The target is the Nitrosopumilus output domain-containing protein from Nitrososphaerota.

Target sequence: MASFSVHPEDNIDKAFLAFCIEIVLLRMGMPQYEKVVSKLEKDYKTHIPECDKNPEALKRVLQEIFGDAYGDILNEIKEEIGDVGSKKYYTDFIFAMTK

Starting nanobody, numbered sequentially: QVQLQESGGGLVQAGGSLRLSCAASGGTSGLKNMAWFRQAPGKAREFAAGINLRDDSTDYEDSVKGRFTISRDNAKNTMYLQMNSLKPEDTAVYYCAASRIYLSNFRTSPSTIYYWGKGTQVTVSS

Predicted starting complex, target first:
Amino acid sequence: MASFSVHPEDNIDKAFLAFCIEIVLLRMGMPQYEKVVSKLEKDYKTHIPECDKNPEALKRVLQEIFGDAYGDILNEIKEEIGDVGSKKYYTDFIFAMTK
Amino acid sequence: QVQLQESGGGLVQAGGSLRLSCAASGGTSGLKNMAWFRQAPGKAREFAAGINLRDDSTDYEDSVKGRFTISRDNAKNTMYLQMNSLKPEDTAVYYCAASRIYLSNFRTSPSTIYYWGKGTQVTVSS
């Protein structure tokens, strides 16, 4: 219960974004997922559900662990988000992860 | 948990051919790329050939292009590497690799992105 949303759809979007990120990482493998979660906590004191507020931490951790595959992972997250990804909430997140 | 089993390695004379197979099992749904890597004695593991399982597009290391052909059988979850015009420098342990994300560059992707087989030895005698 780390944050509130002002609007019901904001809570849904936040939960869905976190789900998309976690499912992509879990598909790569439990060891890969655990490395990401551990490094986010250790180095940035954050967790995947909070990545909309701090996308830079997630970007840095993914780059550190996966190197030149970072762009491919981001593309997988983008595909998992799917059609709702045209919503500003998601395009803002993807823009922050790309720059 | 994905398991990859290579077969088809062996000893062959220079100029000869071998066909390697990689059977994938144990949760093969969602595999998006498969590839062959090889490791010669005393050298780092290097990319040889890769295939995207969505559209069957392929990529090859320059040293094998035109001689090696990667392919797959969708019905059997099996990938193949047809190796023709083999040279002594092709001698290596060949590893099957698979990923659950699409990769734009097999060569520079780190080993942590792949599931790995145990390898099969290919020895090309002069």
């Amino acid at each position: 219960m780390a944050s509130f949303s002002v609007h019901p759809e904001d809570n849904i979007d936040k939960a869905f974004l976190a789900f998309c990120i976690e499912i992509v990482l879990l598909r790569m493998g439990m060891p890969q997922y655990e490395k990401v979660v551990s490094k986010l906590e250790k180095d940035y004191k954050t967790h995947i559900p909070e990545c909309d507020k701090n996308p830079e931490a997630l970007k840095r951790v993914l780059q550190e662990i996966f190197g030149d595959a970072y762009g491919d992972i981001l593309n997988e997250i983008k595909e998992e988000i799917g059609d709702v990804g045209s919503k500003k909430y998601y395009t803002d997140f993807i823009f922050a992860m790309t720059k | 948990q994905v398991q990859l089993q290579e077969s088809g390695g062996g000893l062959v004379q220079a100029g000869g051919s071998l066909r390697l197979s990689c059977a994938a099992s144990g949760g093969t749904s969602g595999l998006k790329n498969m590839a062959w890597f090889r490791q010669a004695p005393g050298k780092a593991r290097e990319f040889a050939a890769g295939i995207n399982l969505r559209d069957d597009s392929t990529d090859y290391e320059d040293s094998v292009k035109g001689r090696f052909t990667i392919s797959r059988d969708n019905a059997k979850n099996t990938m193949y590497l047809q190796m023709n015009s083999l040279k002594p420098e092709d001698t290596a342990v060949y590893y099957c690799a698979a990923s659950r994300i699409y990769l734009s560059n097999f060569r520079t992707s780190p080993s942590t992105i792949y599931y790995w087989g145990k390898g099969t030895q290919v020895t090309v005698s002069s």

All structures here are computed, and every verdict on binding is a prediction drawn from them, not a measurement.

## Round 1: position 112

Problem: I'm tempted to drop p.Thr112Ala from the panel. Would that mean missing a better binder?

Solution: No, predicted binding is about the same. This CDR3 residue hydrogen-bonds to target Gln32 through its backbone, which alanine preserves. Ala112 also packs against target Phe66, and binder Thr108 gains a hydrogen bond to target Asp68. The starting design stays.

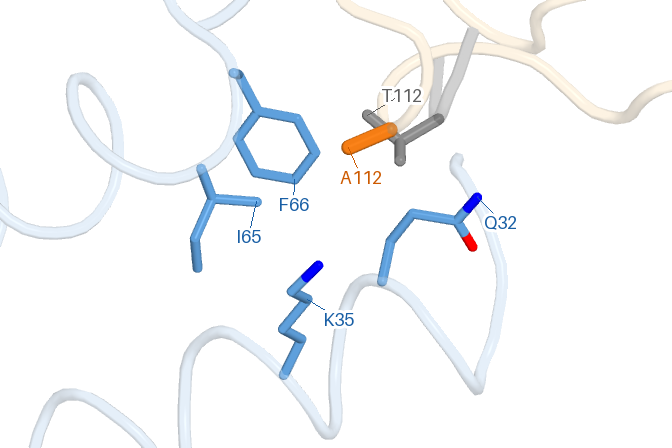
Position 112 (p.Thr112Ala) near target Gln32 and Phe66, with the old side chain gray, the new one orange and target residues blue. Here and below, any dashes link polar atoms that lie close in one sampled model; the text goes by what most predictions agree on, which may be fewer bonds.

## Round 2: position 115

Problem: If the binder carried p.Tyr115Phe, would its binding get stronger?

Solution: No, it is predicted to weaken. Tyr115 in CDR3 rests against target Met28 and hydrogen-bonds to its backbone. Phenylalanine lacks only the hydroxyl, yet yields no reliable pose, suggesting that this bond helps anchor the loop. Tyrosine stays.

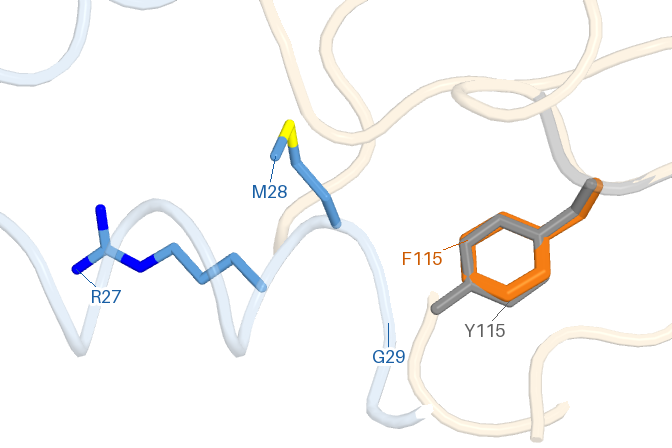
The p.Tyr115Phe variant laid onto the earlier pose, beside target Arg27, Met28 and Gly29.

## Round 3: four CDR3 positions

Problem: Is binding impaired by combining p.Leu103Lys, p.Thr108Lys, p.Pro110Val and p.Tyr115Glu?

Solution: Yes, it is predicted to be impaired. The original residues touch target Asp72, Asp68, Phe66 and Met28, respectively, whereas the variant cannot be placed with confidence. Losing Tyr115 may contribute, given round 2, but no mutation is isolated. None is kept.

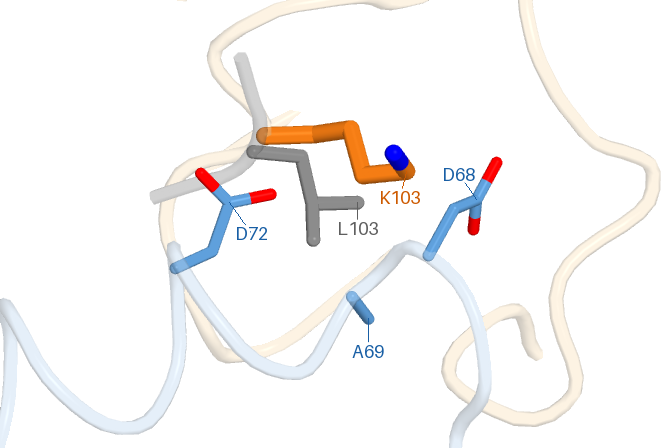
The p.Leu103Lys site with target Asp68, Ala69 and Asp72.

## Round 4: position 100

Problem: Would dropping p.Arg100Ser mean missing a better binder?

Solution: Yes, keep it; predicted binding is far better. Arg100 in CDR3 lies against target Arg27 and hydrogen-bonds to its backbone. Serine does both and adds a bond to the Met28 backbone. Binder Tyr115 trades its bond to Met28 for one to the target's Gly29 backbone, while Tyr102 and Leu103 loosen their contacts.

A small hydroxyl probably fits these backbone groups better, and it removes a positive charge beside Arg27. This becomes the best design so far.

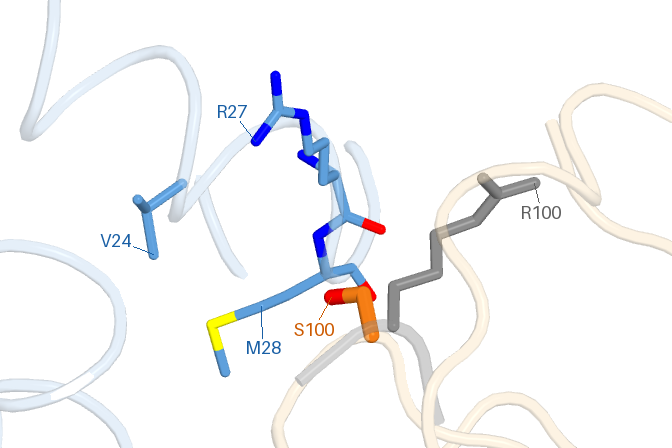
The p.Arg100Ser site with target Val24, Arg27 and Met28.

## Round 5: four CDR3 positions

Problem: If the binder carried p.Ser100Gln, p.Tyr102Gln, p.Pro110Ser and p.Thr112Ala, would its binding get stronger?

Solution: No, it is predicted to weaken greatly. Gln100 loses serine's bonds to target Arg27 and Met28, position 110 leaves target Phe66, and Ala112 only grazes the surface. Gln102 gains a backbone bond to target Glu76, but the pose shifts and binder Ile101 loses target Asp72 and Ile73. Blame cannot be assigned to one mutation, and the set is discarded.

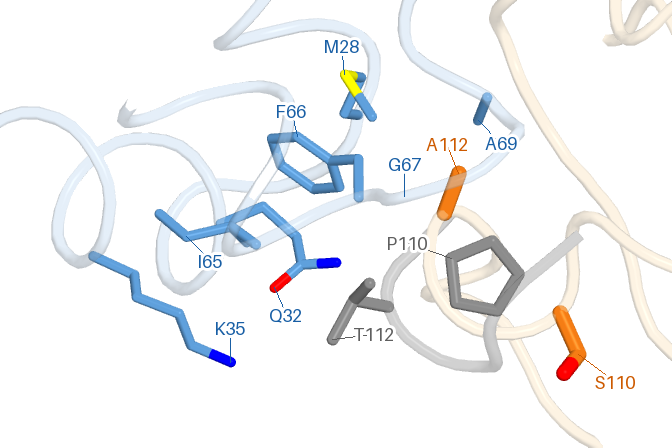
The p.Thr112Ala and p.Pro110Ser sites with target Gln32, Ile65 and Phe66.

## Round 6: position 32

Problem: Is binding impaired by p.Lys32Glu?

Solution: Yes, the prediction is poorer. The binder's Lys32, in CDR1, forms a salt bridge with target Glu76. Glutamate puts two negative charges together instead, so attraction presumably becomes repulsion. Lysine stays.

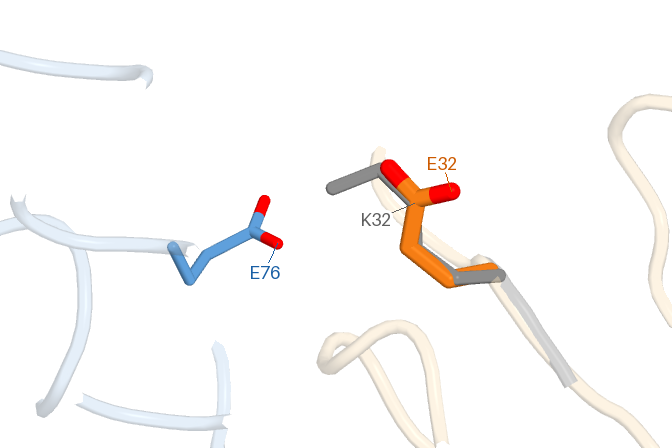
The p.Lys32Glu site with target Glu76.

## Round 7: position 100

Problem: I'm tempted to drop p.Ser100Asp. Would I miss a better binder?

Solution: No, drop it; predicted binding declines sharply, and no dependable pose emerges. Aspartate might seem a match for target Arg27, but serine's hydrogen bonds go to the backbone of Arg27 and Met28. A carboxylate cannot donate to backbone carbonyls as a hydroxyl can, which may explain the loss.

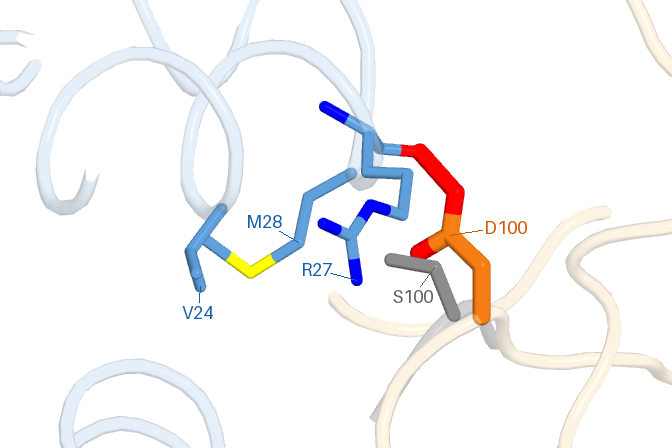
The p.Ser100Asp site with target Val24, Arg27 and Met28.

## Round 8: four CDR3 positions

Problem: Would p.Ser100Thr, p.Leu103Val, p.Ser104Pro and p.Tyr114Asn together strengthen binding?

Solution: No, predicted binding is much weaker, with no trustworthy pose. Leu103 and Tyr114 only brush the target, but Ser104 hydrogen-bonds to target Asp72 through both backbone and side chain. Proline has neither a backbone NH nor a hydroxyl. Threonine keeps a hydroxyl at 100 but adds bulk. Either change could matter, and all four are rejected.

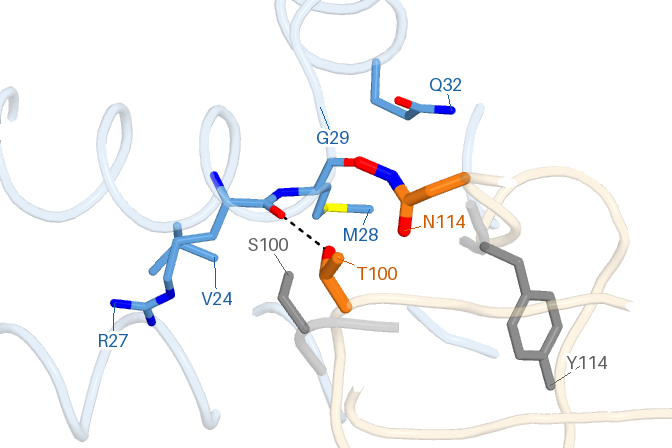
The p.Ser100Thr and p.Tyr114Asn sites with target Arg27, Met28 and Gln32.

## Round 9: four CDR3 positions

Problem: Is binding impaired by p.Ile101Arg, p.Thr108Tyr, p.Ile113Leu and p.Tyr114Trp together?

Solution: Yes, severely, in the prediction. Ile101 and Ile113 cover a largely hydrophobic patch that includes target Met28, Phe66, Ala69 and Ile73, while Thr108 touches target Asp68. The variant has no convincing pose. Arginine may suit that patch poorly, and the larger rings may crowd the loop, but these effects cannot be separated. Nothing carries forward.

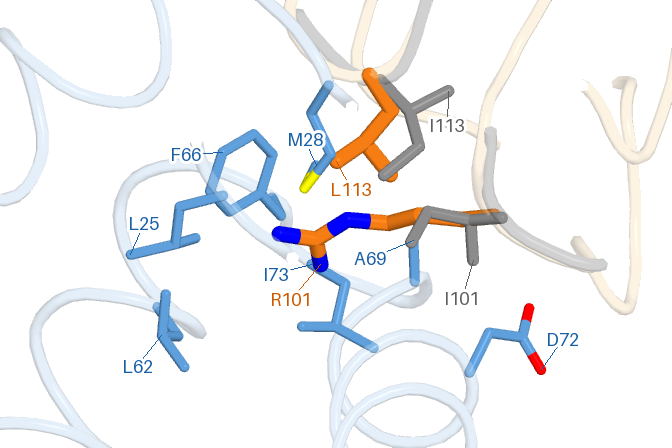
The p.Ile101Arg and p.Ile113Leu sites laid onto the earlier pose, with target Met28, Phe66 and Ile73.

## Round 10: position 100

Problem: Would leaving out p.Ser100Glu mean missing a better binder?

Solution: No, leave it out; predicted binding falls steeply. Glutamate still lies against target Arg27 but forms no salt bridge, and the bonds to the Arg27 and Met28 backbone disappear. As with aspartate, negative charge seems a poor substitute for the hydroxyl.

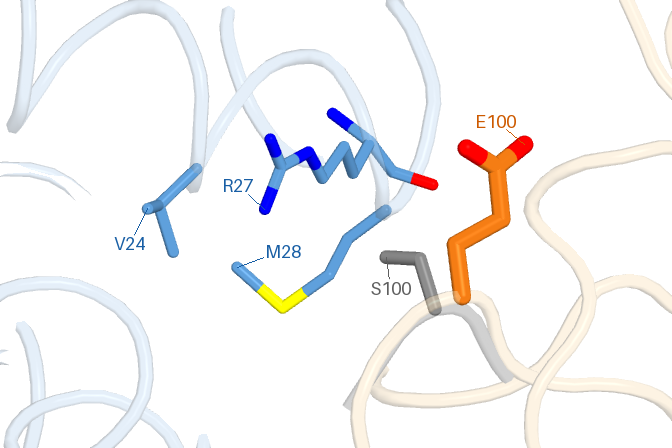
The p.Ser100Glu site with target Val24, Arg27 and Met28.

## Round 11: four CDR3 positions

Problem: If the binder carried p.Ser100Phe, p.Tyr102Met, p.Leu103Asp and p.Tyr115Arg, would its binding get stronger?

Solution: No, it is expected to weaken greatly, and its placement is uncertain. The set removes both hydroxyl-bearing residues that grip the target backbone from Arg27 to Gly29, and introduces an acid at a position near target Asp72. Any of these could hurt. None is adopted.

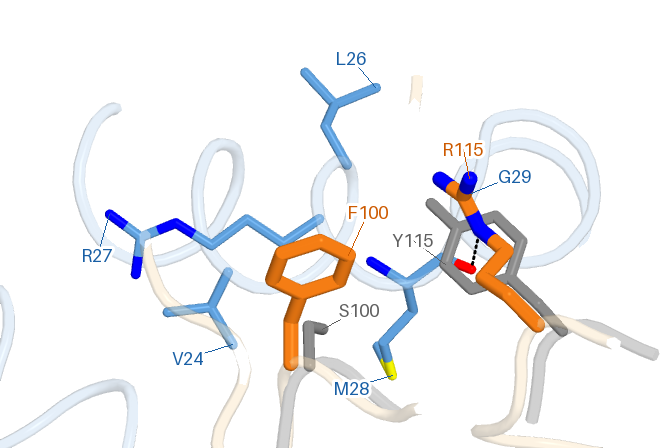
The p.Tyr115Arg and p.Ser100Phe sites with target Arg27, Met28 and Gly29.

## Round 12: position 100

Problem: Is binding impaired by p.Ser100Leu?

Solution: Yes, predicted binding is heavily impaired. Leucine touches target Arg27, but its side chain cannot hydrogen-bond. Binder Tyr115 gives up the target's Arg27 and Gly29 backbone and returns to Met28, while Tyr102 regains its bond to Glu76. This resembles the starting arrangement, suggesting that serine's small size also lets Tyr115 settle. Serine stays.

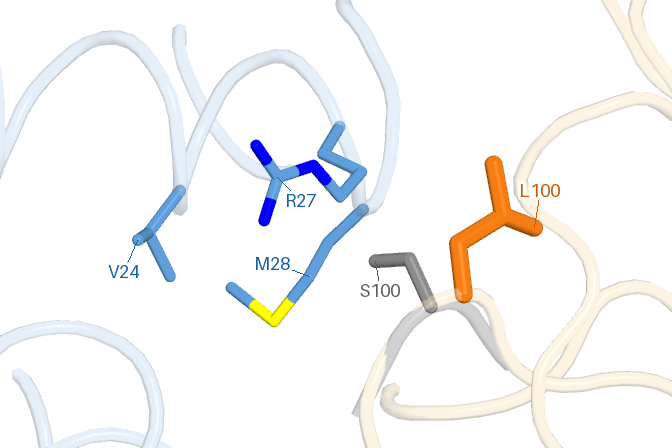
The p.Ser100Leu site with target Val24, Arg27 and Met28.

## Round 13: position 103

Problem: I'm tempted to drop p.Leu103Gly. Would that lose a better binder?

Solution: No, drop it; predicted binding is far worse, with no reliable pose. Leu103 only skims target Ala69 and Asp72, so its contacts do not explain this. Glycine may make CDR3 too flexible beside the anchoring Ser104.

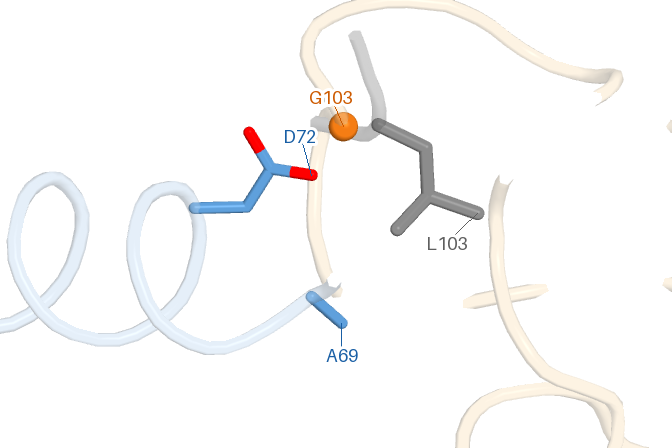
The p.Leu103Gly site with target Ala69 and Asp72.

## Round 14: CDR1 and CDR3

Problem: Would p.Lys32Pro, p.Tyr102Gln, p.Ile113Thr and p.Tyr115Leu together make binding stronger?

Solution: No, it is predicted to become much weaker. Pro32 loses the salt bridge to target Glu76, and Gln102, like tyrosine, makes little contact. Thr113 keeps target Phe66 but loses Met28, Ala69 and Ile73. Leu115 forfeits the bonds to the target's Arg27 and Gly29 backbone. These losses probably add up, despite a new bond from binder Thr108 to Asp68. The set is rejected.

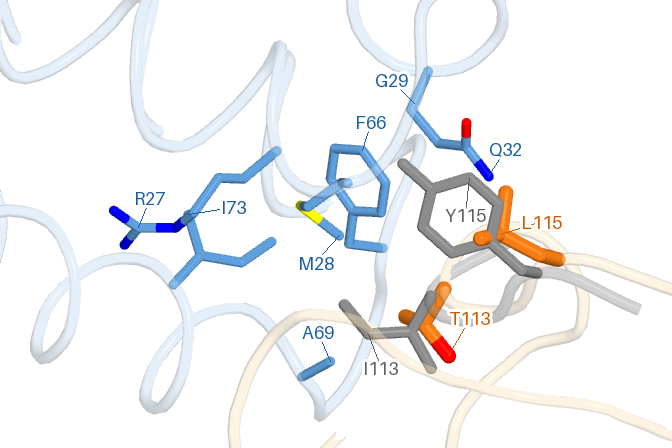
The p.Ile113Thr and p.Tyr115Leu sites with target Met28, Gly29, Phe66 and Ile73.

## Round 15: CDR2 and CDR3

Problem: Is binding impaired by p.Asn52Ser, p.Tyr102Gln, p.Pro110Ser and p.Thr112Ala together?

Solution: Not at all; it is predicted to be greatly enhanced. Gln102 gains a backbone bond to target Glu76. Ser110 stays against target Phe66 and hydrogen-bonds to its backbone, which proline cannot do. Ala112 loses threonine's bond to target Ile65 but keeps Gln32 and Phe66. Binder Thr108 and Ser109 now hydrogen-bond to target Asp68, although Ile113 loses Met28 and Ile73. Position 52, in CDR2, has no lasting contact either way.

The richer polar network may explain the gain, but no mutation earns sole credit. Round 5 shares three of these mutations, so its Gln100 is a likely culprit there, though position 52 also differs. All four enter the best design so far.

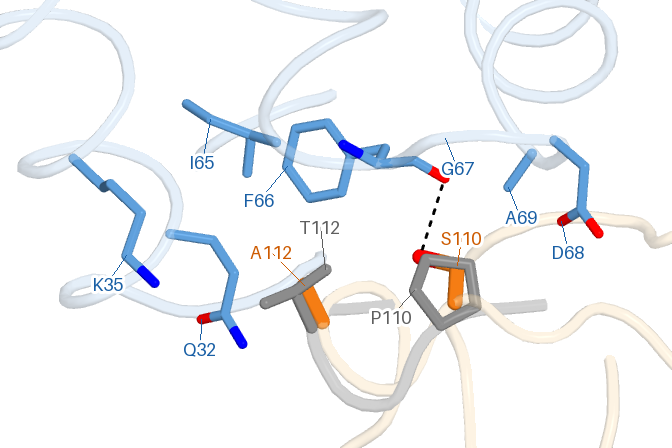
The p.Thr112Ala and p.Pro110Ser sites with target Gln32, Phe66 and Asp68.

## Round 16: position 102

Problem: Would dropping p.Gln102Val mean missing a better binder?

Solution: No, drop it; predicted binding declines. The backbone bond to target Glu76 goes, as do binder Ser109's bonds to Asp68 and Lys32's packing against Glu76, while Ile113 regains Ile73. Valine has the same backbone groups, so its branched side chain may be altering the loop's shape.

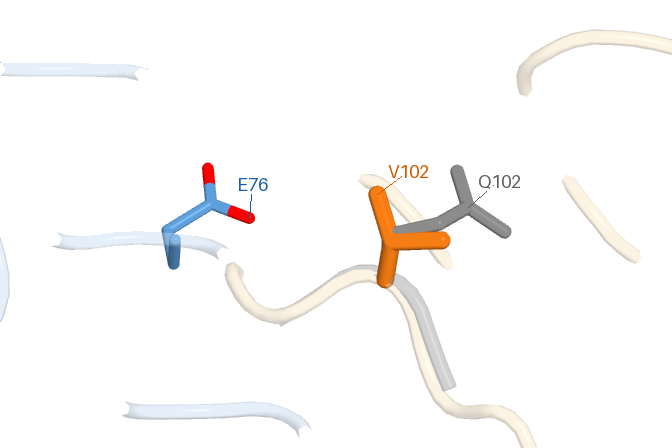
The p.Gln102Val site with target Glu76.

## Round 17: position 108

Problem: If the binder carried p.Thr108Ser, would its binding get stronger?

Solution: No, it is predicted to weaken instead. Both residues hydrogen-bond to target Asp68, so the contacts offer no explanation. Threonine's methyl group may help steady the loop. Threonine stays.

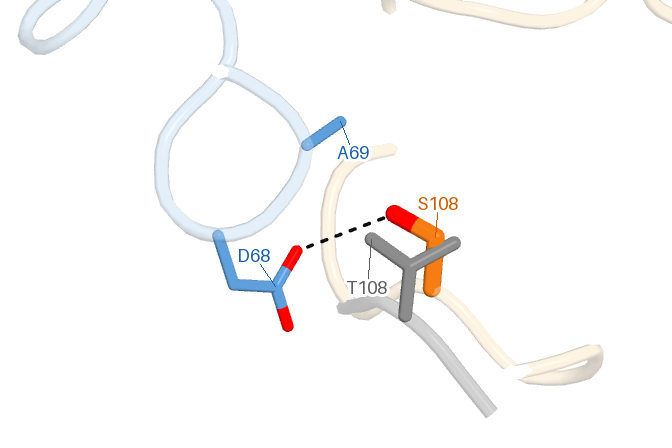
The p.Thr108Ser site with target Asp68 and Ala69.

## Round 18: position 101

Problem: Is binding impaired by p.Ile101Val?

Solution: No, predicted binding is preserved. The shorter valine keeps target Met28, Asp72 and Glu76 but no longer reaches Ile73, while binder Ile113 regains Met28, perhaps compensating. With no clear gain, isoleucine stays.

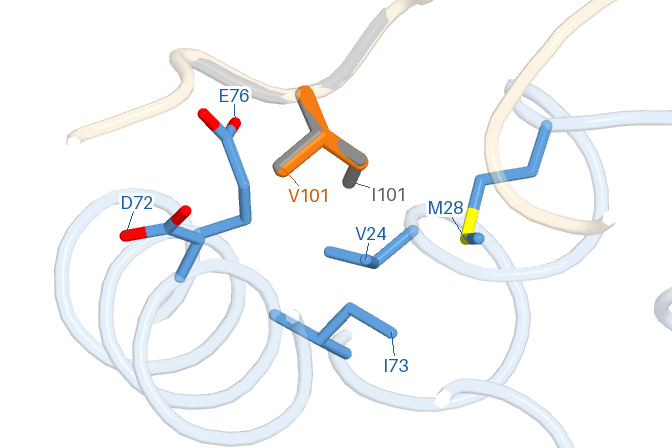
The p.Ile101Val site with target Met28, Asp72, Ile73 and Glu76.

## What the predictions favor

The best design overall comes from round 15 and carries p.Asn52Ser, p.Arg100Ser, p.Tyr102Gln, p.Pro110Ser and p.Thr112Ala. Its interface is modelled with confidence, and its predicted binding far exceeds that of the starting design.

Final sequence: QVQLQESGGGLVQAGGSLRLSCAASGGTSGLKNMAWFRQAPGKAREFAAGISLRDDSTDYEDSVKGRFTISRDNAKNTMYLQMNSLKPEDTAVYYCAASSIQLSNFRTSSSAIYYWGKGTQVTVSS

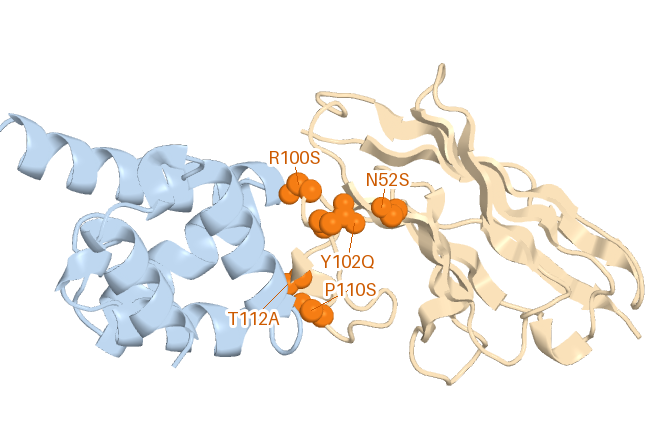
The final complex, with the target pale blue, the binder pale orange and side chains that differ from the start as orange spheres.

The predictions favor a CDR3 that hydrogen-bonds to the target backbone from Arg27 to Gly29, using a small serine at 100 and a tyrosine at 115. Beside these, branched hydrophobic residues at 101 (isoleucine or valine) and 113 cover target Met28, Phe66 and Ala69. The target's acids take polar partners: Ser104 for Asp72, Thr108 and Ser109 for Asp68, and the Gln102 backbone and a positive Lys32 for Glu76. Small residues at 110 and 112 fit against target Phe66, though their benefit appears only in combination.

The predictions argue against bulky or charged residues at binder position 100, removing the hydroxyl at 115, and an acid at 32. They also disfavor valine at 102, glycine at 103 and serine at 108, where the side chain may matter chiefly for the shape of the loop.